The target was a thioesterase from Rhodobacterales, possibly a single domain of the full protein, with this sequence: MRQTQKTRSDYRAFSTLTTRWIDNDIYGHMNNAVHYQLFDTAVNGHLLEQGVLDLKLGKTVFLVVETGCQYFKELAFPDIITAGIKVSKLGTSSVTYAVGLFPGEESFAAAQGHFVHVNVNRRTRRPSELSSETIKYLNSLM
The binder was an 87-residue minibinder, and the starting design, which served as the first current lead, read: MTPEEIVRKFALRAARENEAYPEVLEVEITDRPSPNRFAYRIHYIREDGSRASVAGTAAISPSGILDLEWTLEDGGRAGRRINLPLQ

A model of the two together, with the target as the first chain:
Amino acid sequence: MRQTQKTRSDYRAFSTLTTRWIDNDIYGHMNNAVHYQLFDTAVNGHLLEQGVLDLKLGKTVFLVVETGCQYFKELAFPDIITAGIKVSKLGTSSVTYAVGLFPGEESFAAAQGHFVHVNVNRRTRRPSELSSETIKYLNSLM
Amino acid sequence: MTPEEIVRKFALRAARENEAYPEVLEVEITDRPSPNRFAYRIHYIREDGSRASVAGTAAISPSGILDLEWTLEDGGRAGRRINLPLQ
Repeated sequence: MRQTQKTRSDYRAFSTLTTRWIDNDIYGHMNNAVHYQLFDTAVNGHLLEQGVLDLKLGKTVFLVVETGCQYFKELAFPDIITAGIKVSKLGTSSVTYAVGLFPGEESFAAAQGHFVHVNVNRRTRRPSELSSETIKYLNSLM
Repeated sequence: MTPEEIVRKFALRAARENEAYPEVLEVEITDRPSPNRFAYRIHYIREDGSRASVAGTAAISPSGILDLEWTLEDGGRAGRRINLPLQ
């Protein structure tokens, strides 16, 4: 189950992430769970920066239902990581992002995968349709 | 669904979503070292028609998070984290 390793040109938006001392185990290897956290931070941080996500006033929130990752090269503290993001699928209440992690000046992703959000009503947690404004922005990242 | 059925279902789905293999046959649970931890194999057909398999592990947390990991034939690693719907 192998996918073609992506480059920076495969993505539409970019953010910079830092790594932490505690991201490494005692052997200097980054735990797979940290990669999922990096994806989560990259996507949500980008949405906040763009005004798509409103933590205080939104009636809806995005829930993460799935994250997938394939690992090509180890990441570790103190790497500085560029996260590349694009939208690979856009539904009525769901969005799938493709994410790639690029340490330093590397052209090829050290890790890449997908990240699935479902928009839900904050109170009921039932799926809710994405707004037309959100869909317009997310389409620009396809 | 039982925990084994959950692991089998989602590991099979994850394997079939990957375009690297032409035909995924089944997921076999090979061990269950604890009630929430599983070992499994993904069985598939290569492009040349030969049968192959790769090993994986799964864990289901009390909060309903399913973690799947498996090795690839080239020695690489892949994983999936799925938030299961709780009843």

The binder met the target mainly along its own strand 5, which ran beside the target strand holding E66, T67, G68, C69, Q70 and Y71. Backbone hydrogen bonds joined binder G79 to target C69, R81 to T67, R77 to Y71 and N83 to V65. Around this seam, binder R13 and R80 formed salt bridges with target E66, binder E69 and R77 hydrogen-bonded to target N32, and binder R81 lay against target Y36. At the edge, binder A15, A20, Y21, I42 and L72 touched the target's first residue, M1, while binder D74 paired with target R2. Every structure and every outcome below came from computation, with binding judged from predicted interfaces; nothing was measured in a laboratory.

The first mutant carried one swap, G79L, in the middle of binder strand 5. It was a far poorer predicted binder than the current lead. G79 had shared a backbone hydrogen bond with target C69, in a spot close to target N32, Y36 and Y71. With leucine there, the model no longer placed the residue reliably against the target, so its new contacts could not be read. A likely reason is size: leucine brought a bulky side chain to a place where glycine had none. The lead stayed as it was.

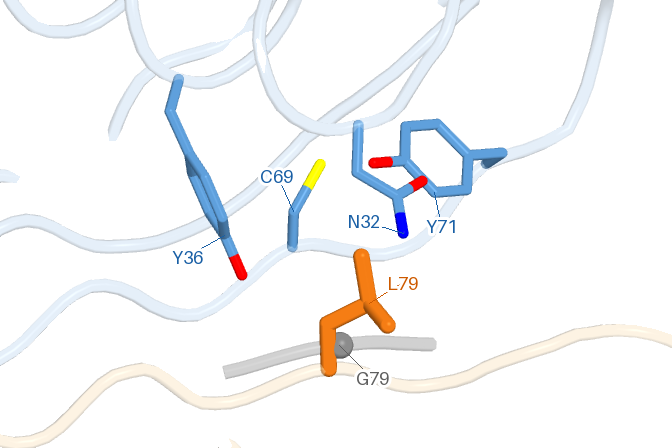
G79L on the binder, with the old side chain in gray, the new one in orange and target residues N32, Y36, C69 and Y71 in blue. In every panel, a dashed line is a polar contact in that particular model; the description keeps to bonds found in a majority of the models.

Next came a double mutant, A14Y in helix 1 with N18V in the loop after it. Predicted affinity was far lower. A14 had made no steady contact, whereas Y14 hydrogen-bonded to target E66 and lay against it. N18 had only grazed target R2 and Q3, and V18 only grazed Q3. Nearby, binder I82 lost its packing on E66. The new tyrosine contacts therefore did not bring a better prediction, and the pair could not show which swap did the harm. The lead was unchanged.

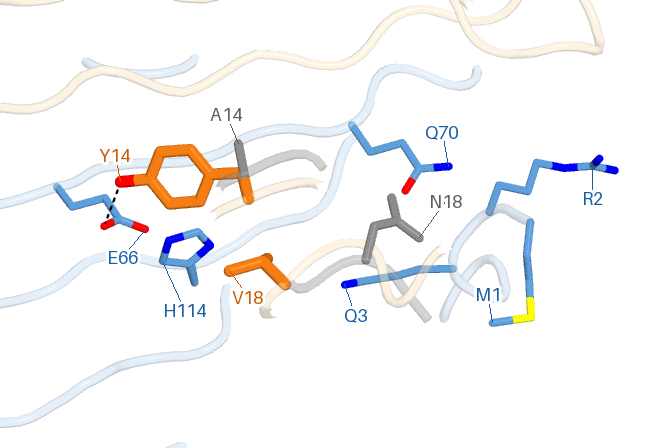
A14Y and N18V on the binder, with target residues M1, R2, Q3, E66, Q70 and H114.

N18D was then tried alone in the same loop. It made no real difference to predicted affinity. The asparagine had brushed target R2 and Q3; the aspartate formed a hydrogen bond with Q3. Both side chains are polar and similar in size, which may be why the exchange was nearly neutral. The lead kept N18.

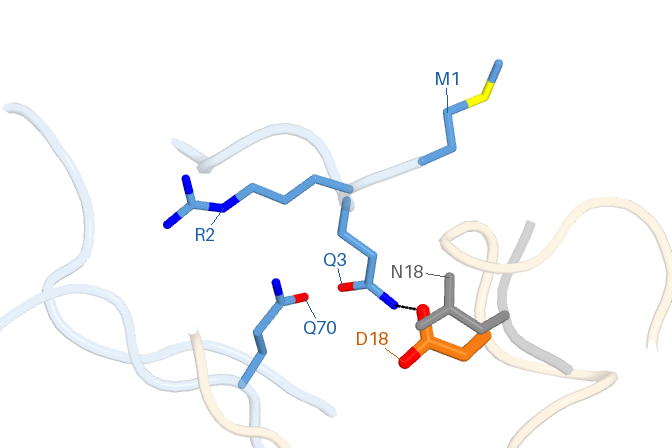
N18D on the binder, with target residues M1, R2, Q3 and Q70.

The following mutant combined K9R in helix 1 with R81Q in strand 5. It was a poorer predicted binder. Neither K9 nor R9 made a steady contact with the target. R81 had packed on target Y36 and shared a backbone hydrogen bond with T67, and Q81 did both as well. The listed contacts thus gave no explanation, and with two swaps together the loss could not be assigned. The lead held.

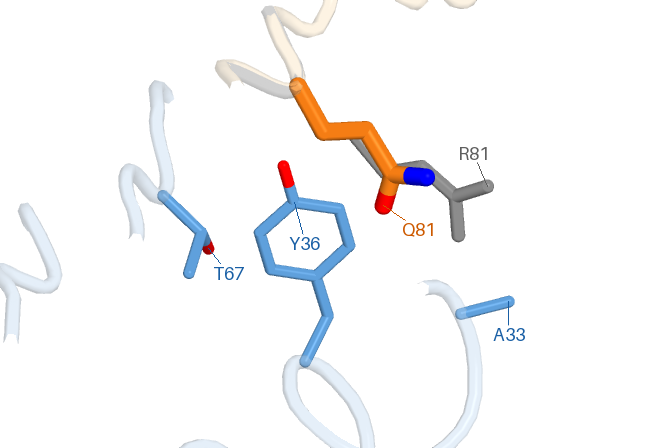
R81Q on the binder, with target residues A33, Y36 and T67.

E17G in helix 1 was paired with R81H in strand 5. Predicted affinity was again lower than the lead's. E17 sat near target E66, negative beside negative, and glycine removed that unfavorable pairing. H81 kept the packing on target Y36 and the backbone bond to T67. Relieving the like charges was evidently not enough to improve the combination, though how much each swap contributed remained unknown. Neither was carried forward.

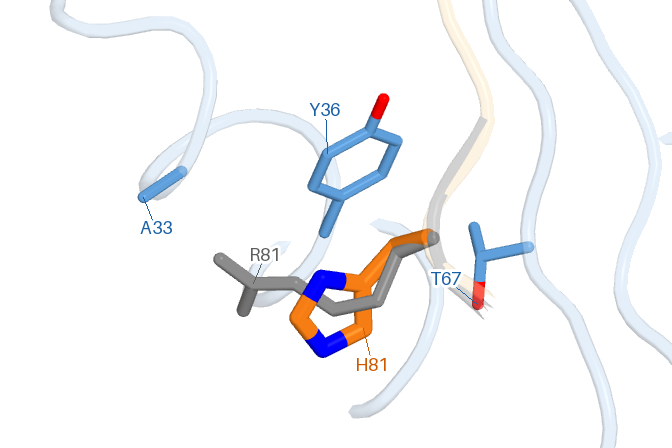
R81H on the binder, with target residues A33, Y36 and T67.

Another double mutant joined R13Y in helix 1 to L72F in strand 4. As a predicted binder it was about equal to the lead. R13 had formed a salt bridge with target E66; Y13 replaced it with a hydrogen bond and packing against the same residue. L72 had packed on target M1 and Q70, while F72 packed on R2 and Q70. Binder I82 lost its contact with E66. One set of contacts seems to have roughly offset the other, but the pair could have hidden opposing effects. The lead kept R13 and L72.

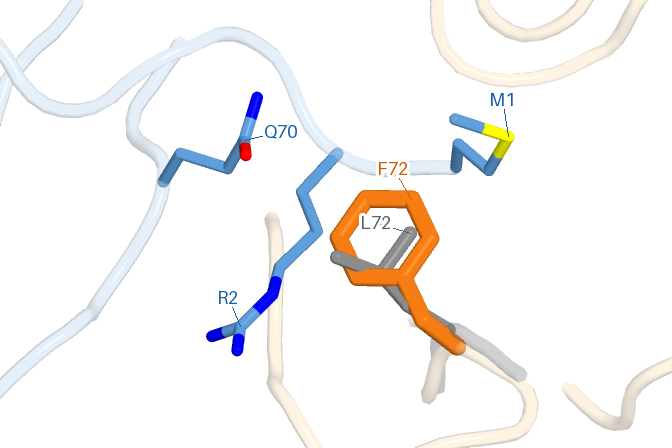
L72F on the binder, with target residues M1, R2 and Q70.

A14L tested the helix 1 position by itself. The mutant was a poorer predicted binder. Neither alanine nor leucine made a steady contact with the target, and the only listed change was that binder E17 no longer sat close to target E66. Losing a like-charge contact would not be expected to weaken binding, so the contacts left this result unexplained. The lead retained A14.

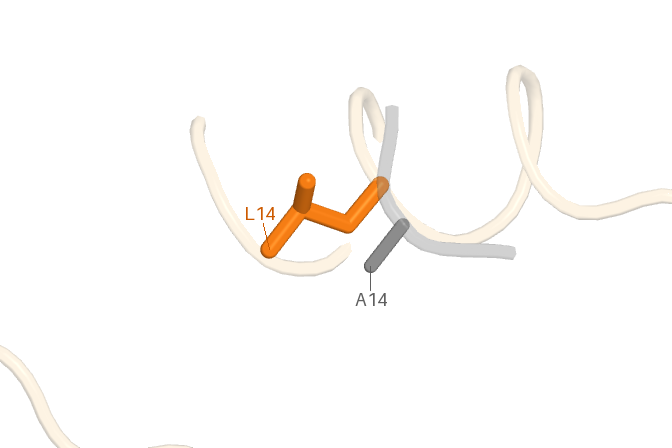
A14L on the binder, with no target residue close enough to be drawn.

R81Q returned, this time as a single swap. Predicted affinity fell below the lead's, so this change was unfavorable even without K9R beside it. Q81 still packed on target Y36 and still shared the backbone hydrogen bond with T67. What the swap did remove was a positive charge, and that is a possible reason for the drop, although no lost contact confirmed it. R81 stayed in the lead.

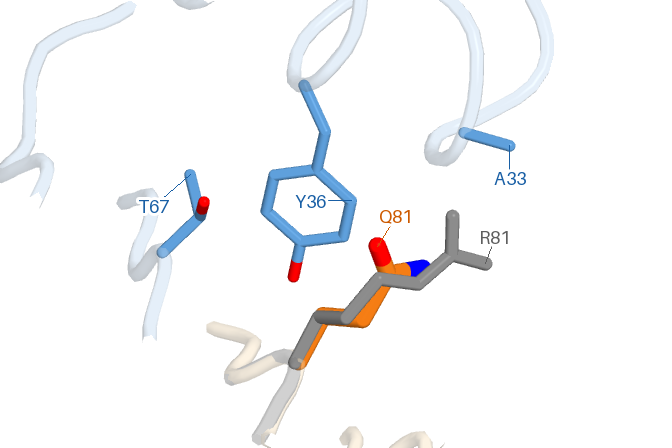
R81Q on the binder, with target residues A33, Y36 and T67.

N83G altered the far end of binder strand 5. This mutant was a poorer predicted binder. The N83 side chain had hydrogen-bonded to the backbone of target V64 and packed on V65, while the residue's own backbone bonded to that of V65. Glycine kept only the backbone pairing. Here the contacts offered a plausible reason: glycine has no side chain with which to make the other two. The lead kept N83.

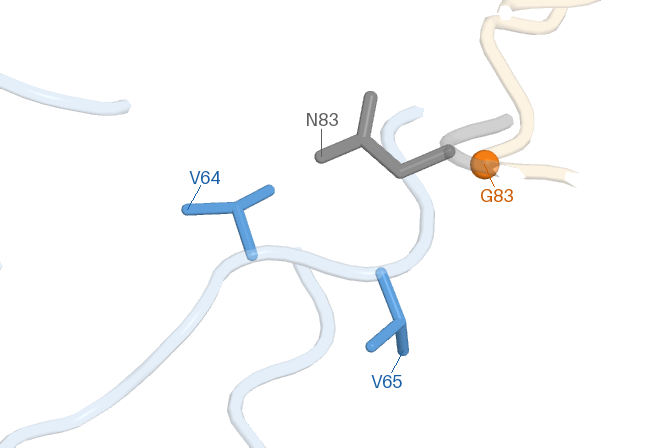
N83G on the binder, with target residues V64 and V65.

Two swaps in binder strand 5, G76L and G79S, were made together. The result was a better predicted binder, and it became the current lead. G76 had made no steady contact; L76 packed on target F72, a greasy side chain meeting an aromatic one. S79 kept the backbone bond to target C69, added hydrogen bonds to Y36 and Y71, and packed on Y71. Serine's small, polar side chain plausibly suited this spot, but the swaps were not separated, so the gain belonged to the pair. Both L76 and S79 were carried forward.

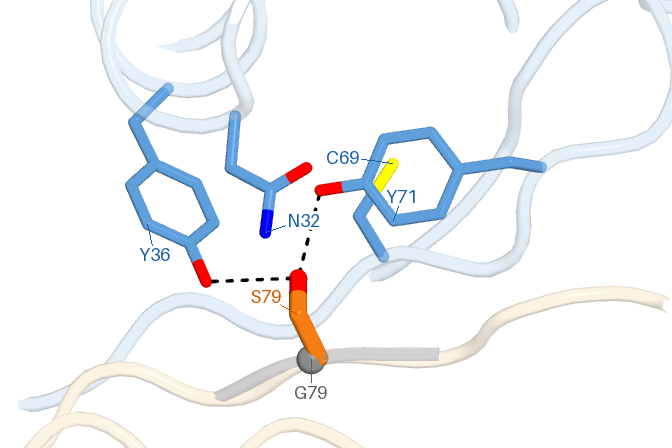
G79S on the binder, with target residues N32, Y36, C69 and Y71.

R81T was tried on this new lead. Predicted affinity was lower. Threonine still packed on target Y36 and shared the backbone bond with T67, and a salt bridge between binder D74 and target R2 appeared elsewhere. The visible contacts therefore did not account for the decline. Like glutamine, threonine lacks arginine's positive charge, which may have mattered. The lead kept R81.

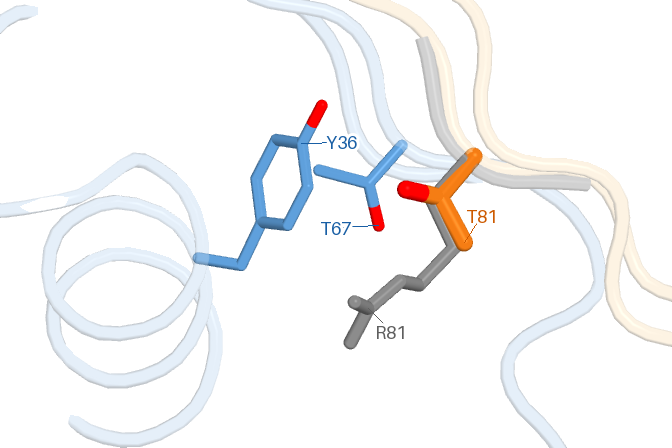
R81T on the binder, with target residues Y36 and T67.

A78N changed the strand 5 residue between R77 and S79. It gave a better predicted binder and replaced the current lead. A78 had made only slight contact with target C69, Q70 and Y71. N78 hydrogen-bonded to target Q3, and binder N18, in its loop, now hydrogen-bonded to Q3 too. Since this was the only swap, the predicted gain could be credited to it. A polar side chain meeting the polar Q3 was a reasonable explanation. N78 was carried forward.

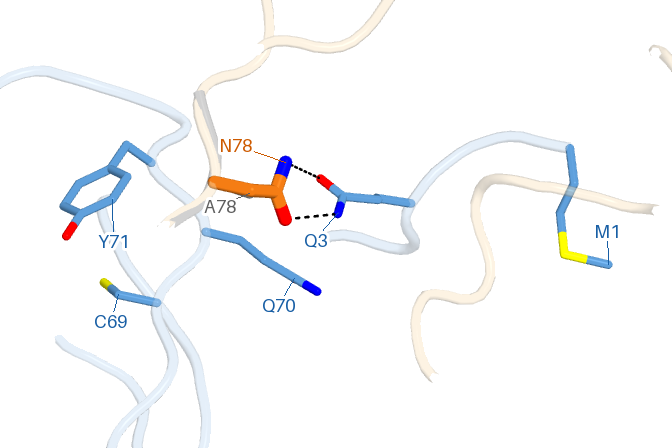
A78N on the binder, with target residues M1, Q3, C69, Q70 and Y71.

N18D was tried again, now with S50T in binder strand 3. Predicted affinity barely moved. In the lead, N18 both hydrogen-bonded to target Q3 and packed on it; D18 kept the hydrogen bond but not the packing. Neither S50 nor T50 made a steady contact with the target. The exchange of one polar side chain for another at position 18 again appeared tolerable, though S50T had come with it. The lead did not change.

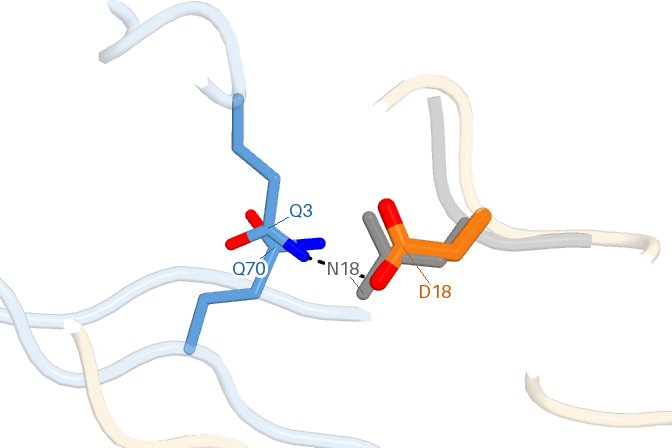
N18D on the binder, with target residues Q3 and Q70.

N18D was next combined with L76Q in strand 5. The mutant was neither clearly better nor clearly worse as a predicted binder. D18 held its hydrogen bond to target Q3. L76 had packed on target Q3 and F72, and Q76 kept only the F72 contact, while binder E47 came to pack on target M1. Keeping the contact with F72 may have helped limit the cost of losing the greasy side chain. The lead kept N18 and L76.

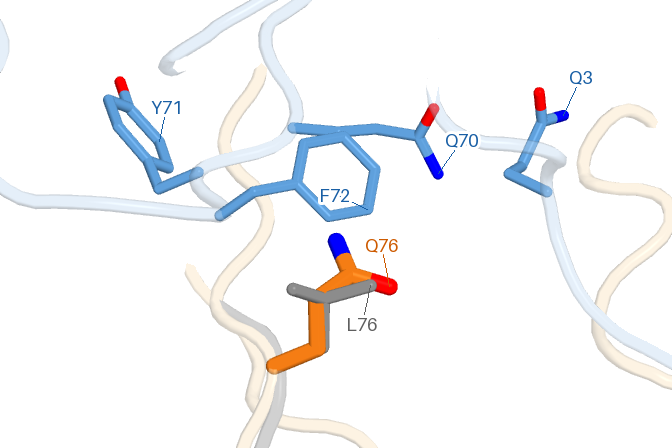
L76Q on the binder, with target residues Q3, Q70, Y71 and F72.

I82M was a single swap near the end of strand 5. It was a poorer predicted binder than the lead. Both isoleucine and methionine packed on target E66, but in the mutant the neighboring binder residue N83 lost its packing on target V65. That loss may have contributed to the lower prediction, even though the swapped residue kept its own contact. I82 stayed.

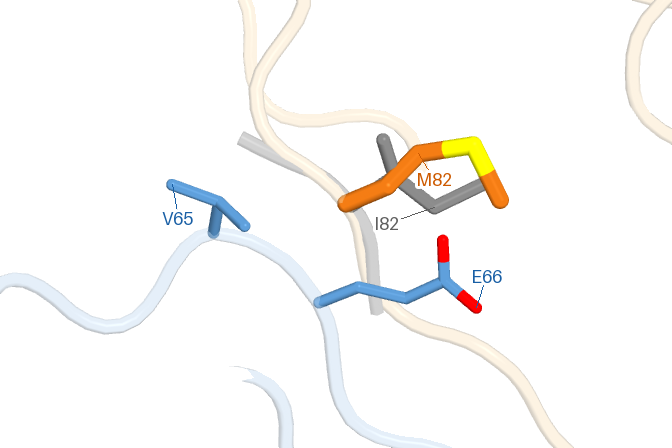
I82M on the binder, with target residues V65 and E66.

N18D then appeared beside E19P, both in the loop after helix 1. Predicted affinity was about level with the lead's. D18 made no steady contact this time, and binder N78 also lost its hydrogen bond to target Q3. E19 had only skimmed target M1, R2 and T4, whereas P19 packed on Q3. The new proline contact may have balanced the lost hydrogen bonds, but the pair left that open. Neither swap entered the lead.

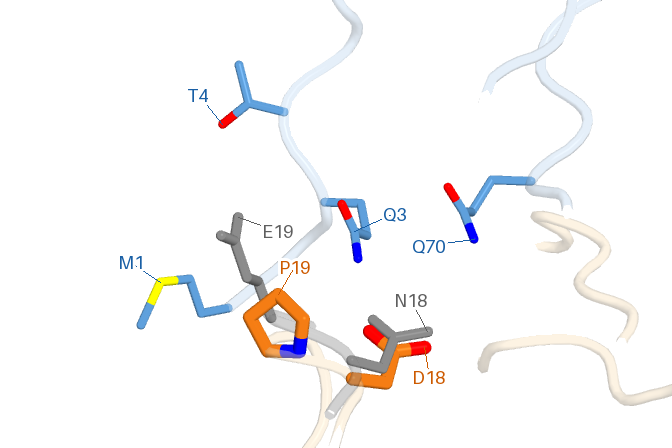
N18D and E19P on the binder, with target residues M1, Q3, T4 and Q70.

E19P was also made with P85L, in the loop beyond strand 5. This combination was a better predicted binder and became the current lead. P19 now packed on target M1. L85 itself made no steady contact, just as P85 had not, but its neighbor L86 gained packing on target L63 and V65. These added nonpolar contacts were a plausible source of the improvement. The two swaps were not tested apart on this background, so credit stayed with the pair, and P19 and L85 were carried forward.

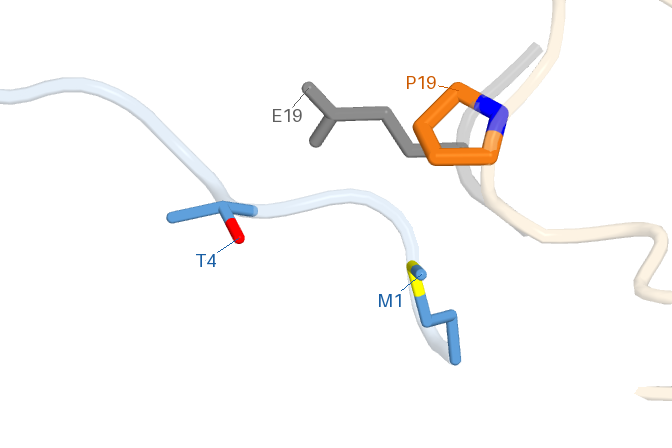
E19P on the binder, with target residues M1 and T4.

The last mutant paired E69Q in binder strand 4 with R81F in strand 5. It was a poorer predicted binder. Q69 preserved the hydrogen bond to target N32, and F81 preserved both the packing on Y36 and the backbone bond to T67. The contacts again failed to explain the loss. The removal of negative charge at 69, of positive charge at 81, or of both could have played a part. The lead was left intact.

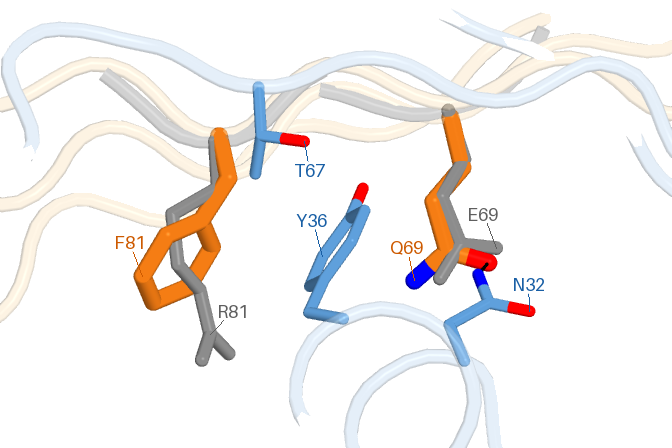
E69Q and R81F on the binder, with target residues N32, Y36 and T67.

The overall best was therefore the lead carrying G76L, G79S, A78N, E19P and P85L, a far better predicted binder than the starting design: MTPEEIVRKFALRAARENPAYPEVLEVEITDRPSPNRFAYRIHYIREDGSRASVAGTAAISPSGILDLEWTLEDGLRNSRRINLLLQ

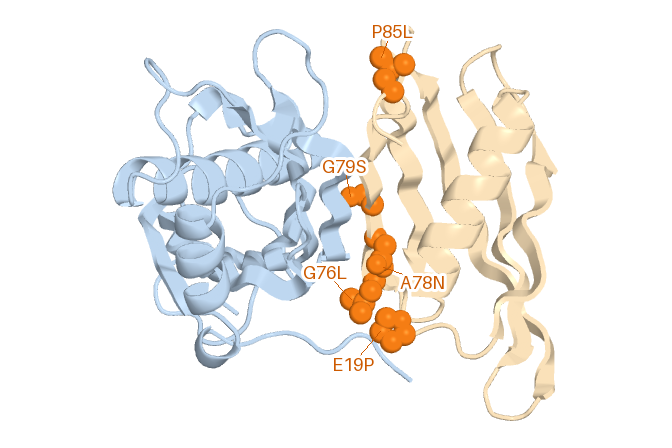
The whole final complex, with the target in pale blue, the binder in pale orange and the side chains that differ from the start as orange spheres.

For this target, the predictions favored a binder strand running along target residues V65 to Y71, with side chains matched to each neighbor. Position 79 called for something small: leucine fared very badly, while serine appeared in a better design, bonded to target Y36 and Y71, though G76L came with it. Position 78 favored polar asparagine, which reached target Q3. Position 76 could hold leucine against F72, but glutamine, tested alongside N18D, scored about the same.

Position 81 favored arginine. Glutamine and threonine were each worse alone, and histidine and phenylalanine were worse in pairs, even though all four kept the listed contacts. Positive charge is the likeliest shared reason, not a proven one. Position 83 favored asparagine over glycine, and position 82 favored isoleucine over methionine. In the final model, binder R13 and R80 both paired with the negative charge of target E66, although tyrosine at 13, tested with L72F, cost little.

Away from the strand, position 14 was best left as alanine, since leucine was worse alone and tyrosine far worse beside N18V. Position 18 accepted asparagine or aspartate. Nonpolar contacts from P19 to target M1 and from L86 to L63 and V65 accompanied a gain, with the shares of E19P and P85L unresolved. The main things to avoid were bulk at 79, loss of arginine at 81, and the assumption that a new contact, such as Y14 with E66, must improve predicted binding.